Biochemist: How does a binder cover a helical surface where exposed aromatic and aliphatic side chains lie among charged ones? That is the problem this MarR family transcriptional regulator from Carboxydothermus poses for a 63-residue minibinder.

The target is: MEELLHRLAAVFKFKEEWQLEKTGLSSQELFVLEHLQEGEKFRFGQFARKFGLKPSTLTGIIDRLEQKGLVMRKRDEKDRKAVYLVLTDKGRELVAEHFQEDREFYQALLKNLTYREKQQFLDLLTKILPADLGELLPGGEEK

The starting binder is: SEKRRRLEELRRELLEAARRGDKAAVFSLMFAMSAVAVSGDEGDPDDDRFVDEAFEEARRLMR

In silico complex, binder last:
Amino acid sequence: MEELLHRLAAVFKFKEEWQLEKTGLSSQELFVLEHLQEGEKFRFGQFARKFGLKPSTLTGIIDRLEQKGLVMRKRDEKDRKAVYLVLTDKGRELVAEHFQEDREFYQALLKNLTYREKQQFLDLLTKILPADLGELLPGGEEK
Amino acid sequence: SEKRRRLEELRRELLEAARRGDKAAVFSLMFAMSAVAVSGDEGDPDDDRFVDEAFEEARRLMR
């Protein structure tokens, strides 16, 4: 069990490293982009609090993403302290490709499971993960 | 060994898939190599190293 989990972790690490290398992004930059794709405008302060980031850290991440043309700041005309973070068209395209690659990865992971077996795996995963997580763990390959 | 021969076959397939940019095949082969590497009654650090090096080479080809 432990050896297989170690090998699976290496495959997940490969995917992440490959995605970071091909985009030229840091893990923090990709993290920010992923969460902006949900179609909501986030005020700078809201985003920092939601994800436990220091404002100075988030400012640096956003500066780099803005320099790459992936994110832009918009000022709230009603509250001049508020800055909204939004994806550019280029940023949306990058995130869409990233999620498509993730779908291909999870499809490969679960390739040999039937629909019923995928449901059984989801049920077991829910039992071992607290309800407040929200991400499914990949299943093993059926023999 | 049979295990090492199987890993070598999978590595060749993995690198070919990486060269042609076939992401689905690359991911499937990486999972297959992981399963083979942990098969049998013994963990072999040399097999883990072999797999890790194959993954690294595939990543370079996929850039």

Structural biologist: Every structure and binding effect here is computed, not measured. Each trial alters the best design so far, which we call the parent.

Biochemist: The first trial is p.Phe31Val/p.Arg59Asn. What do the original residues do?

Structural biologist: Binder Phe31, in helix 2, sits against target Leu8, Val11, Phe105, Ala108 and Leu109. Binder Arg59, in helix 3, lies along target Phe14, Glu17 and Trp18 and forms a salt bridge with Glu21. The pair is predicted to destabilize the complex. No reliable pose emerges, though lost hydrophobic bulk and lost charge are both plausible causes.

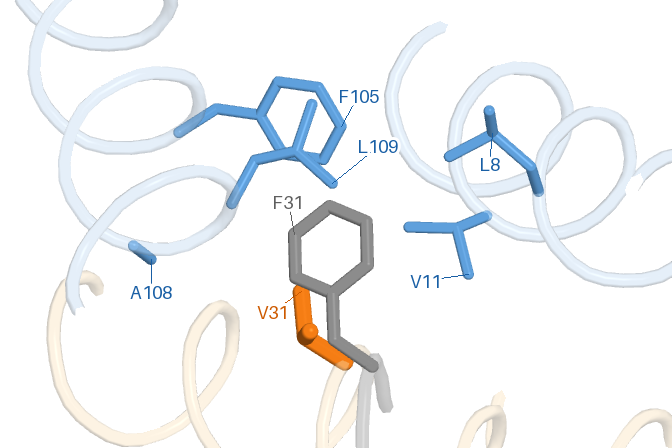
The p.Phe31Val site, with the old side chain gray, the new one orange, and target Leu8, Val11, Phe105, Ala108 and Leu109 blue. These views use one predicted model apiece and draw its polar contacts as dashes; the text follows the consensus of the predictions, so the two can differ.

Biochemist: What about p.Asp52Lys, in helix 3?

Structural biologist: The aspartate pairs with target Arg7. Reversing its charge is predicted to destabilize the complex greatly. The binder cannot be placed with confidence, but repulsion between lysine and arginine is a reasonable inference.

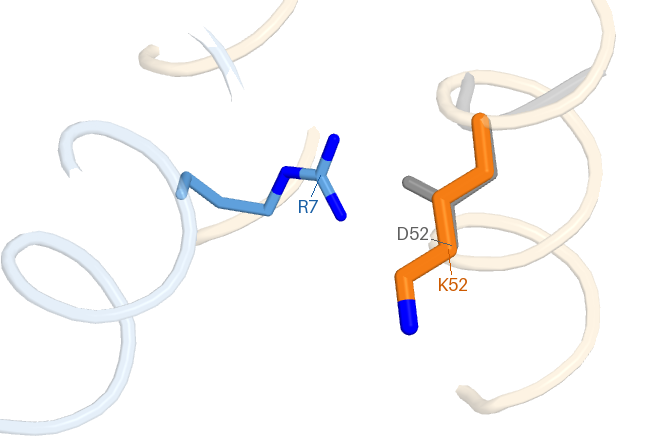
The p.Asp52Lys variant overlaid on the parent's pose, beside target Arg7.

Biochemist: And p.Phe27Trp/p.Asp52Asn?

Structural biologist: Binder Phe27, in helix 2, touches target Lys15, Trp18, Glu104 and Phe105, while the aspartate holds target Arg7. Predicted stability is about unchanged, so the parent stays. Tryptophan adds target Phe14 and Ala108 but leaves Glu104, and asparagine hydrogen-bonds to Arg7. Binder Arg59 loses target Trp18 and its bridge to Glu21. Gains and losses may cancel.

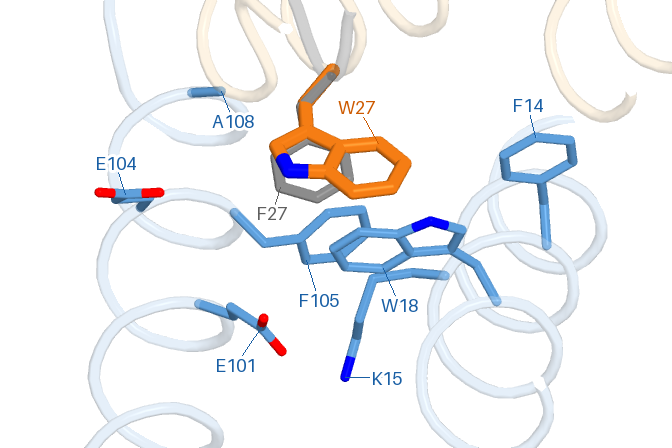
The p.Phe27Trp site with target Phe14, Lys15, Trp18, Phe105 and Ala108.

Biochemist: How does p.Phe27Met/p.Met30Val fare?

Structural biologist: It replaces that same phenylalanine and a helix 2 methionine resting on target Val11 and Phe14. The combination is predicted to destabilize the complex. Without a trustworthy pose, I can only suggest the missing ring or valine's poor fit to helices.

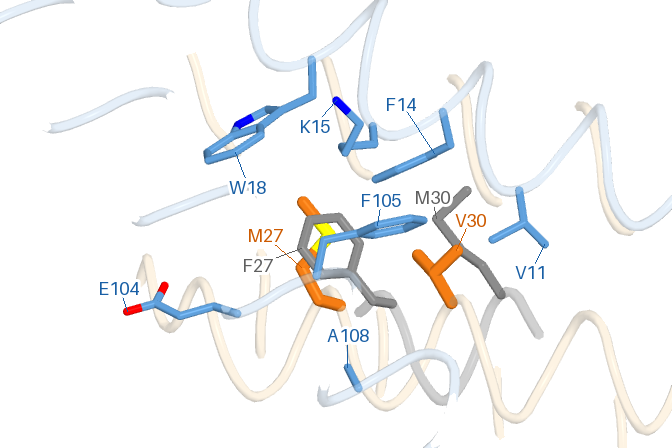
The p.Phe27Met/p.Met30Val sites with target Val11, Phe14, Trp18 and Phe105.

Biochemist: What does p.Phe27Trp do alone?

Structural biologist: Enlarging the ring beside target Lys15, Trp18, Glu104 and Phe105 is predicted to stabilize the complex, and this becomes the parent. The indole trades target Glu104 for Phe14, probably covering more nonpolar surface, although binder Arg59 leaves target Trp18. By comparison, the earlier asparagine at binder position 52 seems to carry a cost.

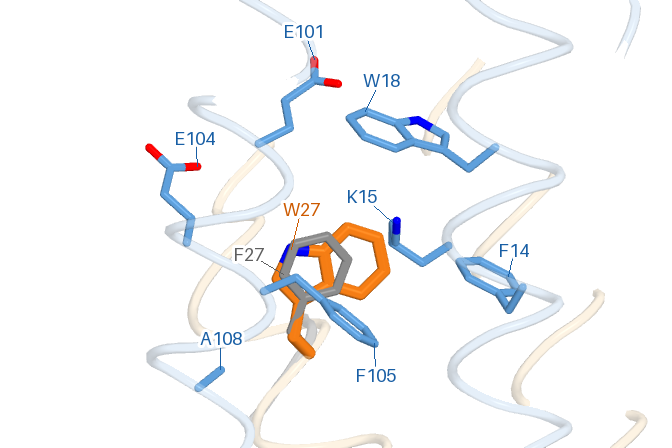
The p.Phe27Trp site with target Phe14, Lys15, Trp18, Glu104 and Phe105.

Biochemist: Next is p.Leu14Phe/p.Lys23Arg.

Structural biologist: Binder Leu14, in helix 1, has no persistent target contact, and binder Lys23, in helix 2, leans on target Trp18. Together the substitutions are predicted to stabilize the complex, and both are kept. Arginine retains Trp18 and bridges to target Glu104, while the phenylalanine still lacks a steady partner. Binder Arg59 gains target Glu17 but loses its Glu21 bridge. The new ion pair may help, but neither substitution is tested alone.

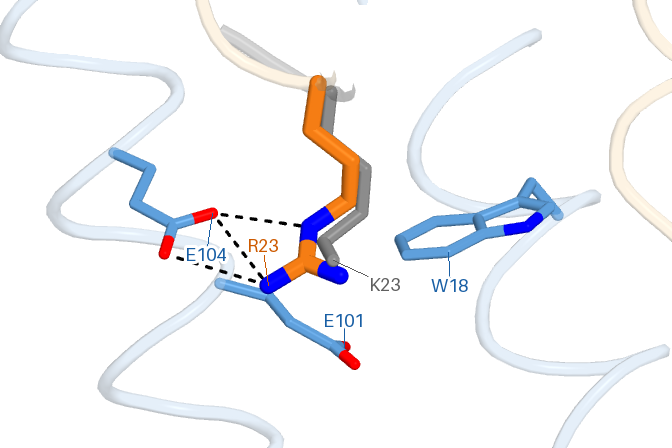
The p.Lys23Arg site with target Trp18, Glu101 and Glu104.

Biochemist: What happens with p.Val38Gln?

Structural biologist: This helix 2 valine nestles against target Glu3, Leu4 and Arg7. Glutamine is predicted to destabilize the complex. It meets the same residues, so a polar amide may simply suit their nonpolar portions less well. Elsewhere, binder Trp27 gains target Glu104, and binder Arg63 loses a bridge to target Glu21.

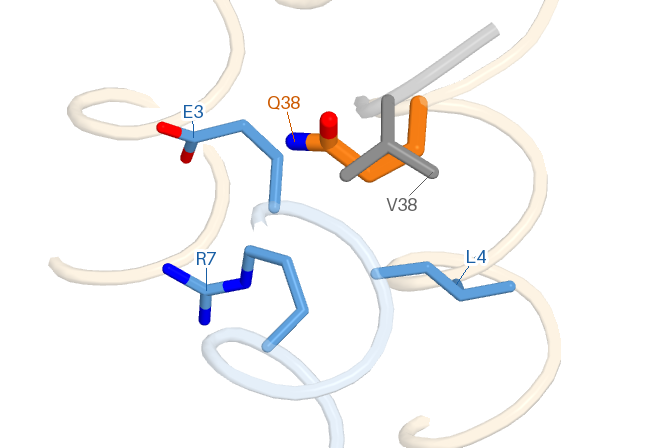
The p.Val38Gln site with target Glu3, Leu4 and Arg7.

Biochemist: And p.Asp52Tyr/p.Ala58Arg, both in helix 3?

Structural biologist: The aspartate bridges to target Arg7, and the alanine grazes target Phe14. A large destabilization is predicted. There is no dependable pose to inspect; the lost acid, crowding by the new arginine, or both could be responsible.

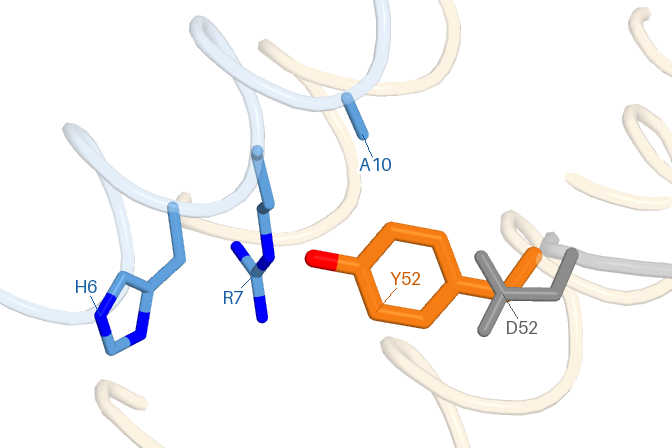
The p.Asp52Tyr site with target His6, Arg7 and Ala10.

Biochemist: What about p.Asp52Phe by itself?

Structural biologist: Again the partner of target Arg7 is replaced, and this is predicted to destabilize the complex severely. Phenylalanine finds no lasting contact, and binder Val51 also loses Arg7. Every replacement tried here fits a need for negative charge.

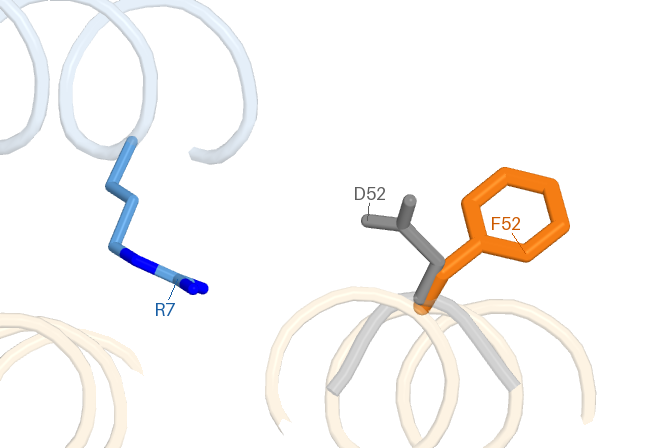
The p.Asp52Phe site with target Arg7.

Biochemist: How does p.Arg23Phe/p.Met62Val compare with the parent?

Structural biologist: Binder Arg23 engages target Trp18 and Glu104, and binder Met62, in helix 3, covers target Phe14 and Trp18. The pair is predicted to destabilize the complex strongly. Both new residues touch target Trp18 and Lys22, and phenylalanine reaches Glu101, but the Glu104 bridge disappears. Among other shifts, binder Phe31 and Val38 lose target Leu8 and Glu3 respectively, so the cost may be spread across the interface.

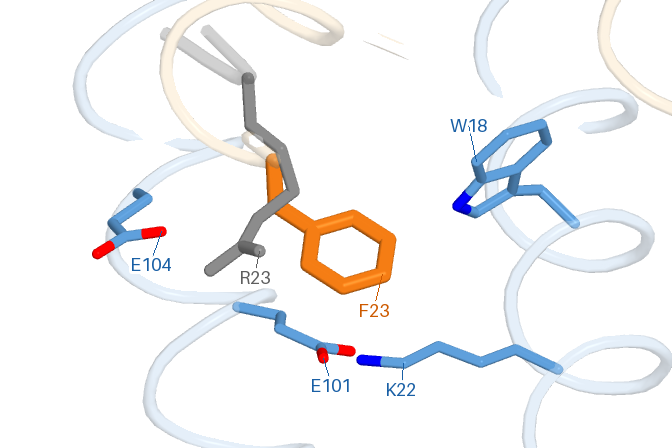
The p.Arg23Phe site with target Trp18, Lys22, Glu101 and Glu104.

Biochemist: Then comes p.Met30Ala/p.Gly43Ala.

Structural biologist: The methionine contacts target Val11 and Phe14, while the glycine, in a loop, brushes target Glu3. This pair is predicted to stabilize the complex and is carried forward. Binder Ala43 settles against Glu3, and binder Ala30 keeps only target Phe14. That ring loses binder Met62 but gains binder Phe14, Val26 and Ala58. A smaller residue may let it sit deeper, though the loop substitution could also contribute.

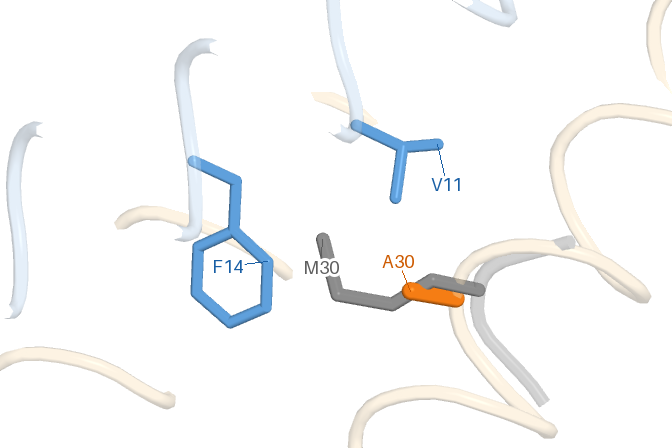
The p.Met30Ala site with target Val11 and Phe14.

Biochemist: What of p.Phe14Tyr/p.Arg59Lys?

Structural biologist: Binder Phe14 meets target Phe14. Binder Arg59 now lies over target Phe14, Glu17 and Trp18, bridging to both Glu17 and Glu21. The substitutions are predicted to destabilize the complex greatly. Both new residues keep those contacts, which therefore explain little. Binder Ala30 does shift from target Phe14 to Val11, and binder Glu56 approaches the like-charged target Glu17.

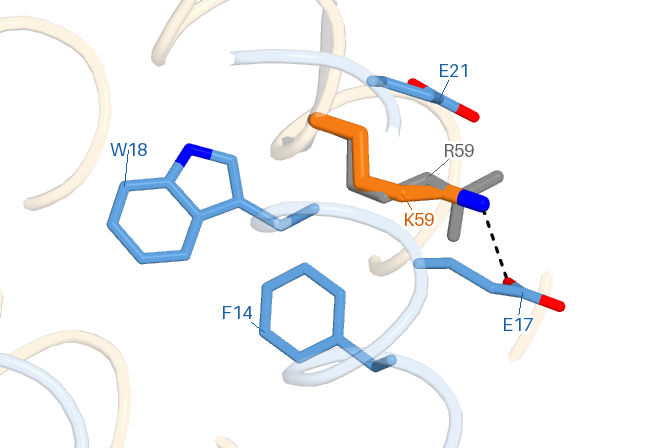
The p.Arg59Lys site with target Phe14, Glu17, Trp18 and Glu21.

Biochemist: And the same lysine in p.Asp48Ile/p.Arg59Lys?

Structural biologist: Binder Asp48, in helix 3, makes a second bridge to target Arg7, and binder Arg59 sits as just described. Predicted stability stays about level, and the parent is retained. Isoleucine rests on Arg7 and lysine keeps both bridges, though binder Ala43 and Val51 lose target Glu3 and Arg7 respectively. This hints that Asp48 is dispensable and that tyrosine is the previous trial's problem, but neither is isolated.

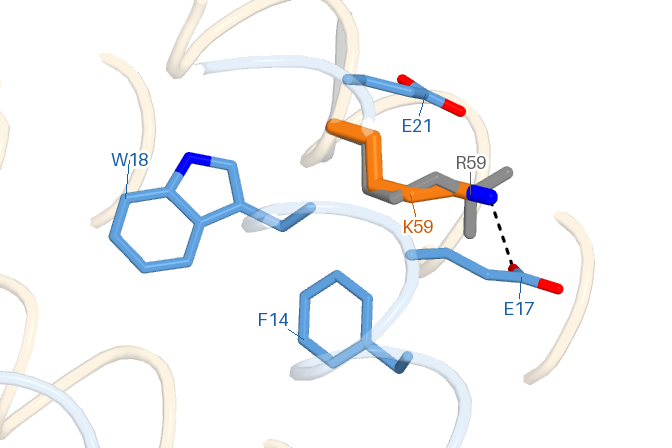
The p.Arg59Lys substitution beside target Phe14, Glu17, Trp18 and Glu21.

Biochemist: What does p.Val26Tyr/p.Val38Leu do in helix 2?

Structural biologist: The first valine touches target Phe14, the second target Glu3, Leu4 and Arg7. Enlarging both is predicted to destabilize the complex sharply. Leucine keeps its neighbours and tyrosine hydrogen-bonds to target Trp18, but binder Arg23 and Trp27 lose that ring, and binder Ala30 loses target Phe14. Arg23 also bridges to target Glu97, close to the positive Lys22. Added bulk may disrupt the aromatic packing.

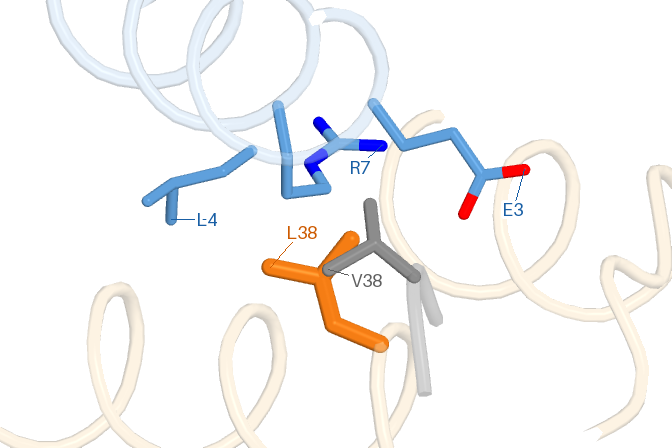
The p.Val38Leu site with target Glu3, Leu4 and Arg7.

Biochemist: How about p.Ala24Gly/p.Arg59Leu?

Structural biologist: The alanine, in helix 2, skims target Ala108, and the arginine pairs with target Glu17 and Glu21. Here the prediction is a destabilized complex. Glycine just reaches target Glu104, and leucine still covers target Phe14, Glu17 and Trp18 without either bridge. Target Trp18 exchanges binder Arg23 for Ala18. Lost charge or a more flexible helix could account for it.

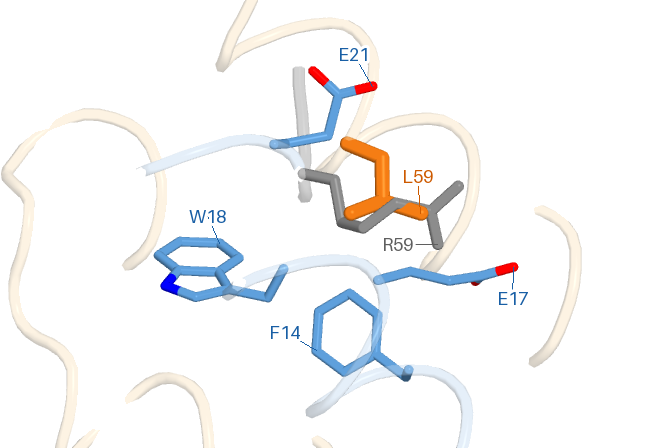
The p.Arg59Leu site with target Phe14, Glu17, Trp18 and Glu21.

Biochemist: And p.Val38Asn?

Structural biologist: Replacing the valine beside target Glu3, Leu4 and Arg7 is predicted to destabilize the complex. Asparagine keeps the first two and hydrogen-bonds to the Leu4 backbone, but loses Arg7. As with glutamine, an amide probably does not repay the cost of shedding water here.

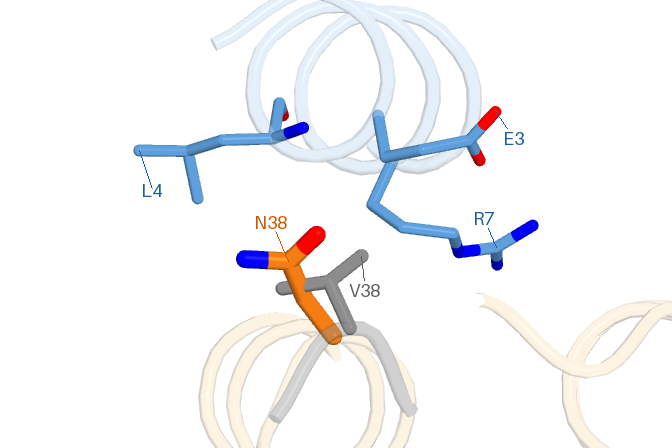
The p.Val38Asn site with target Glu3, Leu4 and Arg7.

Biochemist: What follows from p.Ala30Gly?

Structural biologist: The alanine rests on target Phe14, and removing its methyl group is predicted to destabilize the complex. Glycine makes only glancing contact with target Val11. The methyl likely supplies both packing and helix stability.

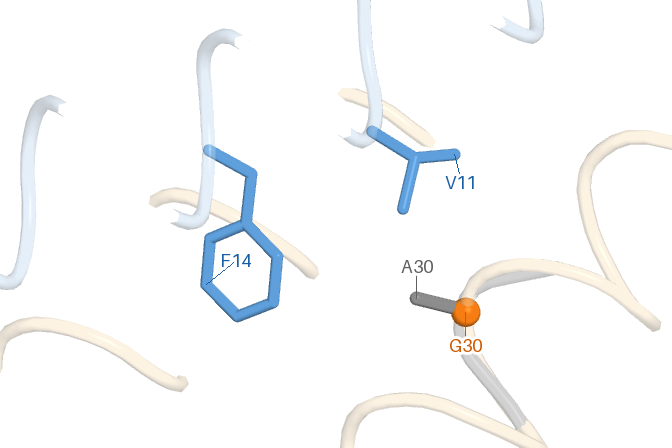
The p.Ala30Gly site with target Val11 and Phe14.

Biochemist: And p.Ala30His/p.Arg59Met?

Structural biologist: Both original residues touch target Phe14, and the arginine also engages target Glu17, Trp18 and Glu21. The pair is predicted to destabilize the complex severely. The pose is uncertain, so crowding by histidine and loss of the salt bridges remain conjectures.

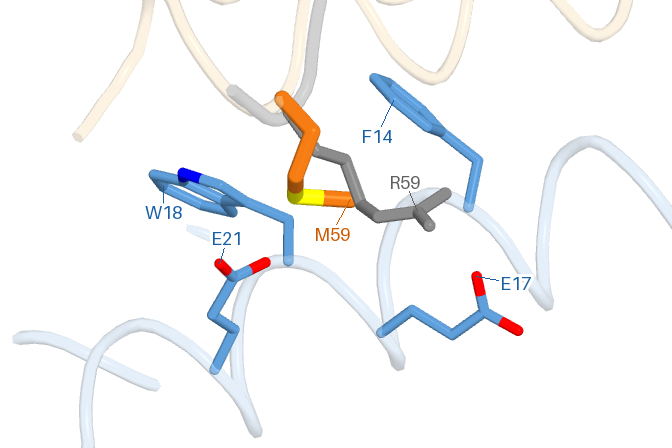
The p.Arg59Met site with target Phe14, Glu17, Trp18 and Glu21.

Biochemist: Which design comes out best overall?

Structural biologist: The one carrying p.Leu14Phe/p.Lys23Arg/p.Phe27Trp/p.Met30Ala/p.Gly43Ala. That set is predicted to stabilize the complex greatly relative to the start, with a confidently modelled interface.

Its sequence is: SEKRRRLEELRREFLEAARRGDRAAVWSLAFAMSAVAVSGDEADPDDDRFVDEAFEEARRLMR

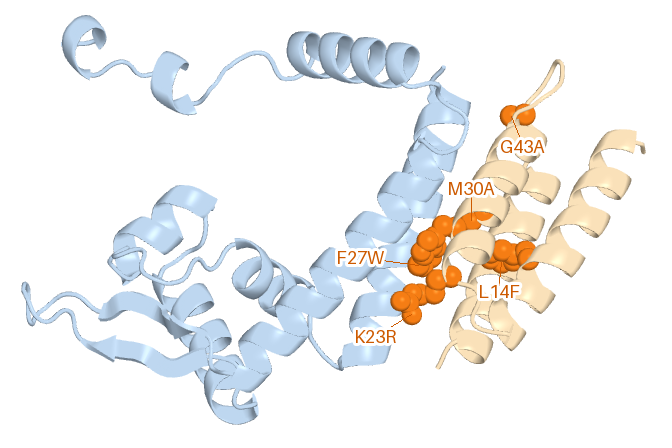
The whole final complex, with the target pale blue, the binder pale orange and side chains that differ from the start as orange spheres.

Biochemist: So what does this target want from a binder?

Structural biologist: The predictions favor an aromatic centre on helix 2: tryptophan at binder position 27 against target Phe14, Trp18 and Phe105, and phenylalanine at 31 against target Leu8, Val11 and Leu109. Alanine at binder position 30 suits target Phe14, with binder Phe14, Val26 and Ala58 around that ring, and valine suits position 38 beside target Leu4.

They also favor complementary charges around that centre, most clearly binder Asp52 facing target Arg7. With evidence only from paired substitutions, they lean toward arginine at binder position 23 for target Glu104, and a positive side chain at 59 for target Glu17 and Glu21. They disfavor losing the acid at 52, amides at 38 and glycine at 30, and more tentatively, extra bulk at binder positions 14, 26, 30 and 58.